Editing a nanobody against a Nudix hydrolase domain-containing protein

Target, a Nudix hydrolase domain-containing protein: MFVLAWVTLEGEQKRKLGDGGKVVFVEHPKRGWEIPGGHLEPGETPEQALLRELKEETGLDGIIRHWNKEYYPKGWVAHVTTQVAEPEQWSVNDDKVRTVKWWDEIPPLIEWTREEFSDLTDWCFNL

Starting nanobody, numbered sequentially along the chain: QVQLQESGGGLVQAGGSLRLSCAASGSIHGINAMGWYRQAPGKEREFVATITRDGITNYADSVKGRFTISRDNAKNTVYLQMNSLKPEDTAVYYCAVEWSPPFDPDYVEIYWGQGTQVTVSS

Here is the predicted structure of the unmutated complex.
Amino acid sequence: MFVLAWVTLEGEQKRKLGDGGKVVFVEHPKRGWEIPGGHLEPGETPEQALLRELKEETGLDGIIRHWNKEYYPKGWVAHVTTQVAEPEQWSVNDDKVRTVKWWDEIPPLIEWTREEFSDLTDWCFNL
Amino acid sequence: QVQLQESGGGLVQAGGSLRLSCAASGSIHGINAMGWYRQAPGKEREFVATITRDGITNYADSVKGRFTISRDNAKNTVYLQMNSLKPEDTAVYYCAVEWSPPFDPDYVEIYWGQGTQVTVSS
Repeated sequence: MFVLAWVTLEGEQKRKLGDGGKVVFVEHPKRGWEIPGGHLEPGETPEQALLRELKEETGLDGIIRHWNKEYYPKGWVAHVTTQVAEPEQWSVNDDKVRTVKWWDEIPPLIEWTREEFSDLTDWCFNL
Repeated sequence: QVQLQESGGGLVQAGGSLRLSCAASGSIHGINAMGWYRQAPGKEREFVATITRDGITNYADSVKGRFTISRDNAKNTVYLQMNSLKPEDTAVYYCAVEWSPPFDPDYVEIYWGQGTQVTVSS
């Protein structure tokens, strides 16, 4: 099982990527831009795994608002809100993360599909 | 979360043909490859054929030239056209889909159908 974080800024009106919304992405050296996440470690709950991966990959803390348990066969996507809009410096504890950035559109992709992020932005907008 | 519905099995005479179908539904995003495996009584499940989303096919040596795999990406459906059937092809045929987490393409999960019986009489 795995978890993924769809991270938005707390207190903003929901908007889609490409229509004024912003979402946190992380850049993997080989896979390109993606959203934070990973597999559960032994003994973790989905919430523990999500917040751990978010902290490791971005340095962010956040609040889990909703789960999408239906989009992936063996993984869940969380809508997460954070209070940190633009840190002076990202606190990353993961050597597989090259860059962290707020994107206001679907970023250039290598391994991930545009459809995934289009579906997830629509999902989050309708919450 | 992934649901696989197989059809098209049955009884056929040696030299005959069958077409198997398998439709995937539910949480289907991230399906990379679809395929067929088979299991004869008292034997281990064995590979038959796979097809990637891009149409790249792979076949077991025992079925090359006789079986053809195809897929309809819009319907998330895979087909196996089985021609020149032999009694040795008698087995339960299982639909399989290969799925990977988007952040870990080397981690492959396989989802299995319930199987459809193919019986080839001599």

All structures and outcomes described here were computed rather than measured.

The first trial combined S27T in CDR1 with F103T and Y111F in CDR3. Modelling suggested that these edits hindered recognition of the target. Neither the starting design nor the variant could be placed reliably on the target, so no contact could account for the difference.

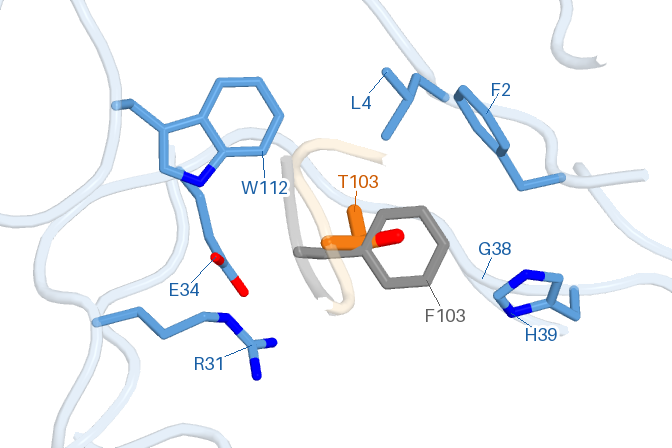
F103T near target Phe2, His39 and Trp112, with the old side chain gray, the new one orange and target residues blue. The close-ups each come from a single predicted structure, whose polar contacts are dashed; the text counts only contacts that most of the models share.

With P102G, F103T and Y111L, the predicted fit was worse than that of the starting design. These edits made CDR3 less bulky and probably more flexible, but the binding position remained uncertain and the cause unknown.

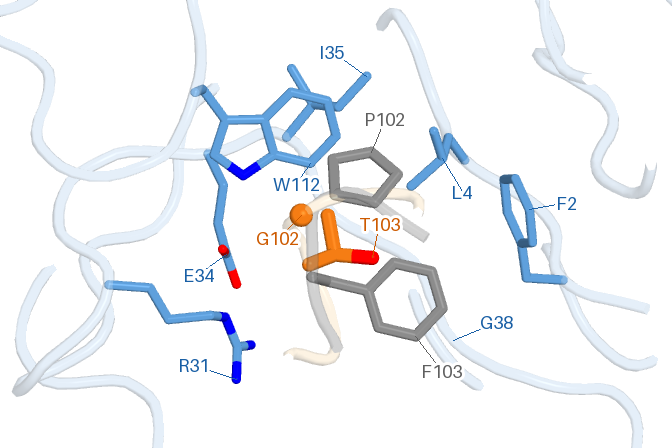
F103T and P102G with target Phe2, Arg31 and Trp112.

The S27H, D104E and Y107L variant was predicted to be a poorer binder than the starting design. It too lacked a dependable placement, and the starting sequence was retained.

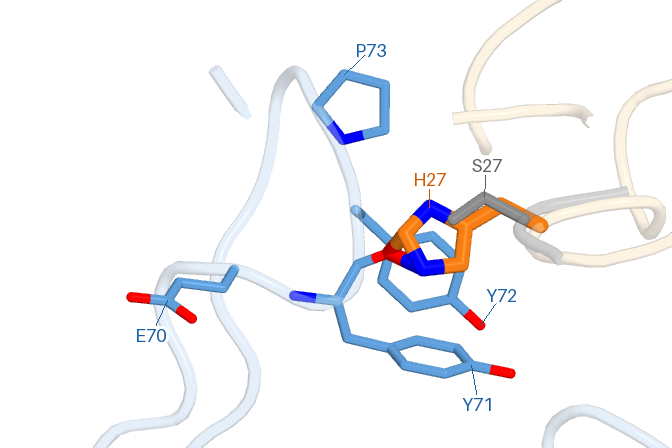
S27H with target Glu70, Tyr71, Tyr72 and Pro73.

Edited by S27V, P102Y and E109F, the nanobody was expected to bind more strongly. A defined complex now emerged. Binder Val27 lay against target Tyr71 and Tyr72, binder Tyr102 against target Arg31, Gly38, His39 and Trp112, and binder Phe109 against target Lys74. Added nonpolar surface plausibly suited this aromatic-rich site, although no edit could be credited alone. All three were carried forward.

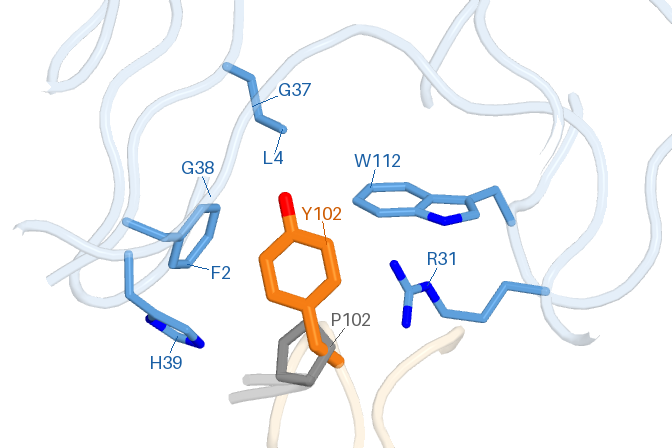
P102Y with target Arg31, Gly38, His39 and Trp112.

Modelling suggested that R53N, F103N and D104N greatly weakened recognition. In the best design so far, binder Arg53 formed a salt bridge with target Glu111, binder Phe103 rested on that same residue, and binder Asp104 grazed target His39. The asparagines removed two charges and an aromatic ring, and no clear binding position survived. The edits were discarded.

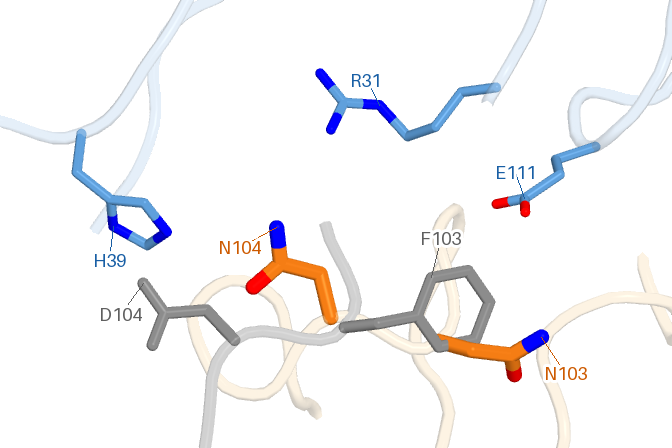
F103N and D104N with target Arg31, His39 and Glu111.

For Y102S, F109W and Y111L, the predicted fit was far better than that of the best design so far. The nanobody shifted on the target. Binder Ser102 kept only Trp112 of the tyrosine's target partners but added a hydrogen bond to target Glu116. The larger ring of binder Trp109 reached target Phe2 and His39 as well as Lys74, while binder Leu111 touched target Lys74 in addition to Pro73.

Elsewhere, binder Gln1 gained backbone hydrogen bonds at target Glu70 and Tyr72, whereas binder Arg53 lost its salt bridge and binder His29 left target Trp112. The smaller residue at 102 may have made room for this arrangement, in which binder Phe103 lay against target Phe2, Gly38, His39 and Trp112. The three edits were kept.

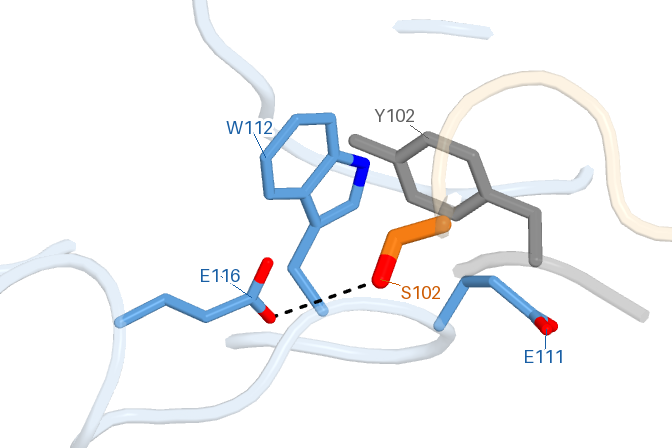
Y102S with target Glu111, Trp112 and Glu116.

The F103Y, P105L and L111I variant was predicted to be a much poorer binder than the best design so far. Binder Tyr103 preserved the phenylalanine's contacts, packed against target Arg31 and hydrogen-bonded to target His39, but binder Asp104 lost its own bond to that histidine. Binder Leu105 only brushed target Glu111, where proline had packed, and binder Ile111 lost target Lys74. The new hydroxyl may merely have displaced an existing partner while packing loosened nearby. None of the edits was kept.

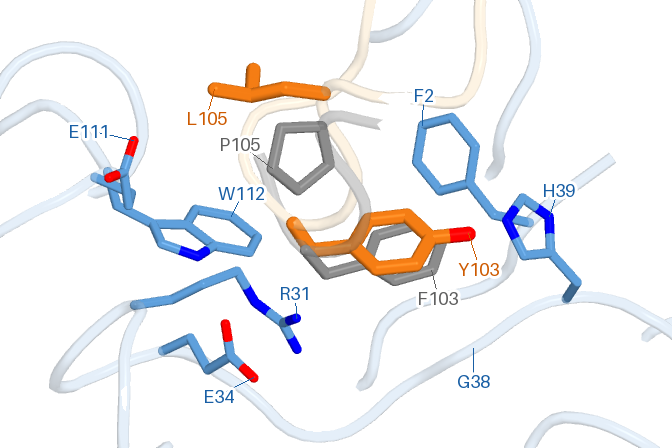
F103Y and P105L with target Arg31, His39 and Glu111.

With V27N, S102V and F103Y, the nanobody was expected to bind far less strongly. It could no longer be positioned with confidence, and the variant was dropped. A polar amide had replaced the valine facing target Tyr71 and Tyr72, and binder position 102 had lost the hydroxyl that bonded to target Glu116. Either change, or the tyrosine at 103, could have contributed.

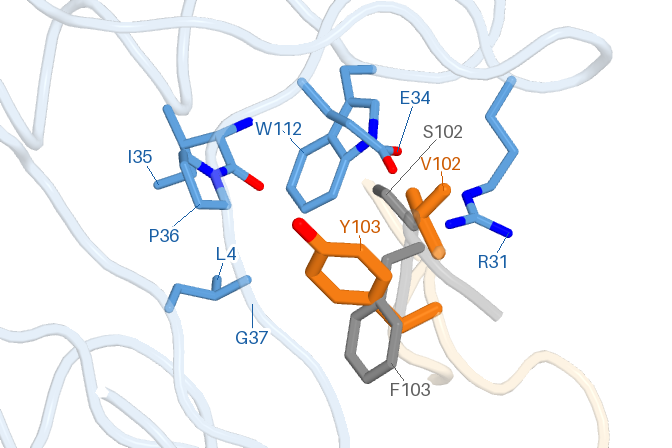
F103Y and S102V with target Leu4, Arg31 and Trp112.

Modelling suggested that F103V, D104S and P105V severely hindered recognition. The complex again became uncertain. Together, the edits removed the binder's ring beside target Phe2 and Trp112, its carboxylate bonded to target His39, and its proline against target Glu111. This stretch of CDR3 probably supplied both contacts and loop shape, and it was left as before.

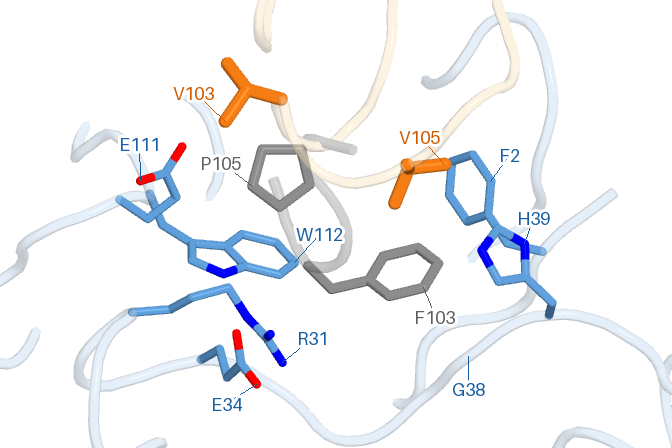
F103V and P105V with target Phe2, His39, Glu111 and Trp112.

For S102P, W109D and L111Y, the predicted fit was far worse than that of the best design so far. Binder Pro102 exchanged the hydrogen bond to target Glu116 for packing against target Tyr72, and binder Tyr111 kept the leucine's partners. Binder Asp109 formed a salt bridge with target Lys74 but lost the tryptophan's contacts with target Phe2 and His39, while binder Gln1 lost its bond to target Tyr72. An ion pair, which must compete with water, was probably poor compensation for a broad ring. The variant was set aside.

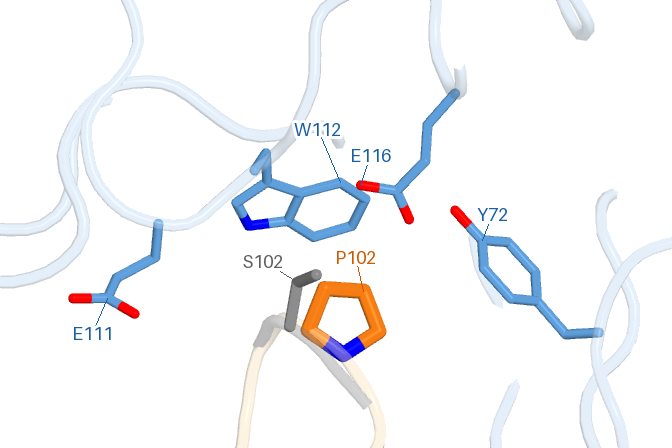
S102P with target Tyr72, Trp112 and Glu116.

The N32K, S102P and Y107H variant was predicted to be a better binder than the best design so far. Binder position 32 made no consistent target contact as either residue, and binder His107 lay against target His39 as the tyrosine had. Binder Pro102 again gave up target Glu116 to sit against Tyr72 and Trp112, and binder Phe103 traded target Trp112 for Leu4. Proline may have stiffened the loop while offering a nonpolar face to the two rings, though its effect was not isolated. Its presence here suggested that the previous setback arose from W109D or L111Y. All three edits were adopted.

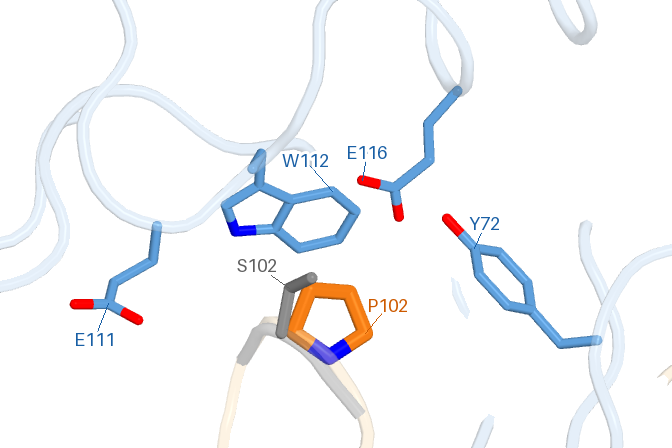
S102P with target Tyr72, Glu111, Trp112 and Glu116.

Edited by V27S, W99L and H107D, the nanobody was expected to bind much more weakly. Binder Ser27 bonded to the backbone of target Glu70 and touched Pro73, but left the two tyrosines that valine had covered. Binder Leu99 retained only Pro73 of the tryptophan's target partners, losing Phe2 and Tyr72, and binder Asp107 scarcely reached target His39. Binder Gln1 also lost backbone bonds to target Glu70 and Tyr71. New packing by binder His29 and Pro102 apparently could not offset these losses, and the edits were rejected.

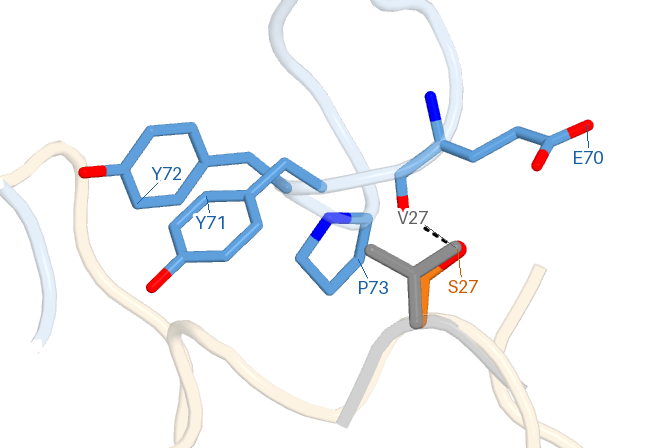
V27S with target Glu70, Tyr71, Tyr72 and Pro73.

Modelling suggested that W99N, F103V and P105Y sharply reduced recognition. No reliable placement remained. Binder Trp99 and Phe103 had both packed against target Phe2, and removing both rings probably mattered more than replacing binder Pro105, which only grazed target Arg31. The best design so far stood.

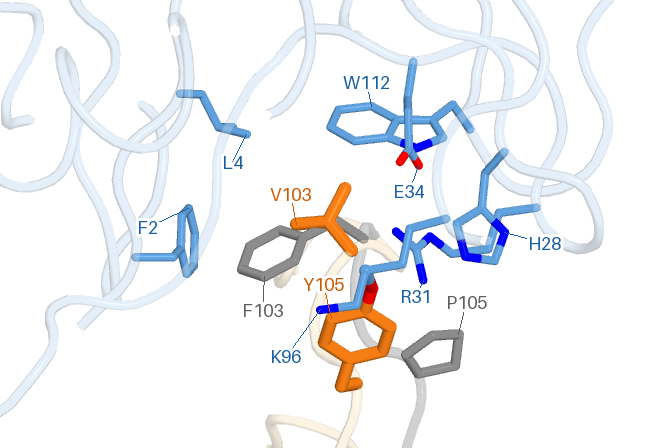
F103V and P105Y with target Phe2, Leu4, Arg31 and Trp112.

For P102Q, D104N and L111G, the predicted fit was far worse than that of the best design so far. The variant had no well-defined position and was not kept. Possible causes were the loss of the binder's proline against target Tyr72 and Trp112, of its negative charge beside target His39, and of its leucine against target Pro73 and Lys74.

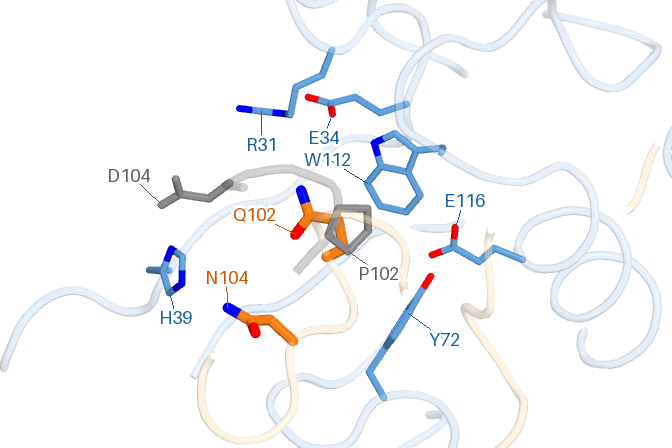
P102Q and D104N with target His39, Tyr72 and Trp112.

The F103V, D104S and H107S variant was predicted to be a much poorer binder than the best design so far. Binder Val103 kept target Phe2 and gained Trp112, but lost Leu4, Gly38, His39 and the backbone hydrogen bond to Arg31. Binder Ser104 only skimmed target His39, binder Ser107 made no lasting contact, and binder Trp109 also left that histidine. Exposing His39 probably outweighed a new hydrogen bond from binder His29 to target Glu116, and the edits were discarded.

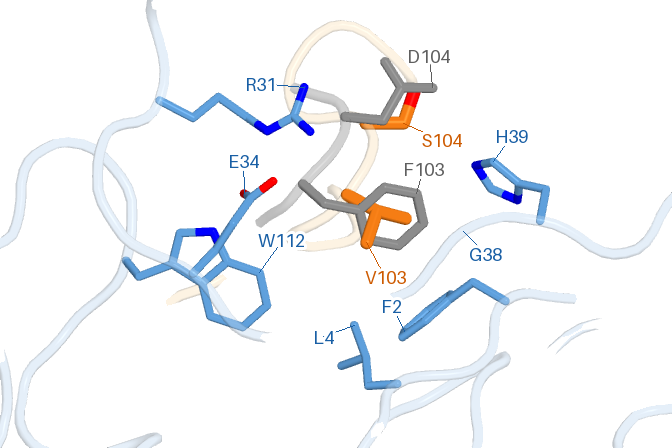
F103V and D104S with target Phe2, Leu4, Arg31 and His39.

The best design overall came from the eleventh trial and carried S27V, N32K, S102P, Y107H, E109W and Y111L. It had a confidently modelled interface and was predicted to bind far better than the starting design.

Final sequence: QVQLQESGGGLVQAGGSLRLSCAASGVIHGIKAMGWYRQAPGKEREFVATITRDGITNYADSVKGRFTISRDNAKNTVYLQMNSLKPEDTAVYYCAVEWSPPFDPDHVWILWGQGTQVTVSS

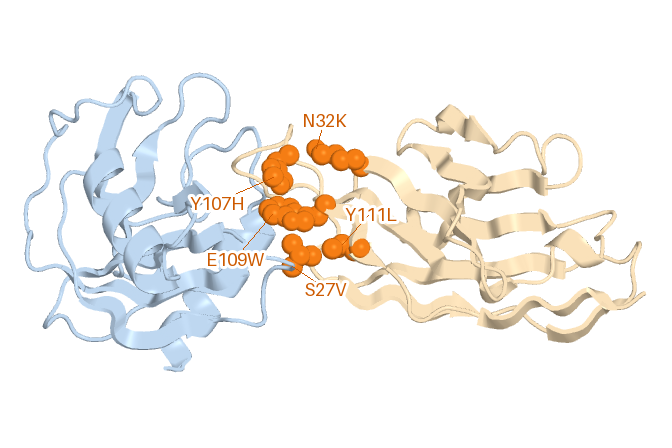
The final complex, with the target pale blue, the binder pale orange and side chains that differ from the start as orange spheres.

Although edits were always tested in groups, the predictions favored a consistent arrangement. Large aromatic side chains at binder Trp99, Phe103 and Trp109 surrounded target Phe2. Target His39 was met by the rings of binder Phe103, His107 and Trp109 and by a hydrogen bond from binder Asp104. Compact nonpolar residues suited the edges: binder Val27 against target Tyr71 and Tyr72, binder Pro102 against target Tyr72 and Trp112, and binder Leu111 against target Pro73 and Lys74. The binder's Gln1 added hydrogen bonds along the target backbone from Lys69 to Tyr72.

The predictions disfavored replacing binder Phe103, even with tyrosine, or Asp104, even with asparagine or glutamate, since every variant that did so fared worse. They also argued against shrinking either tryptophan or giving up broad packing for a lone hydrogen bond or salt bridge.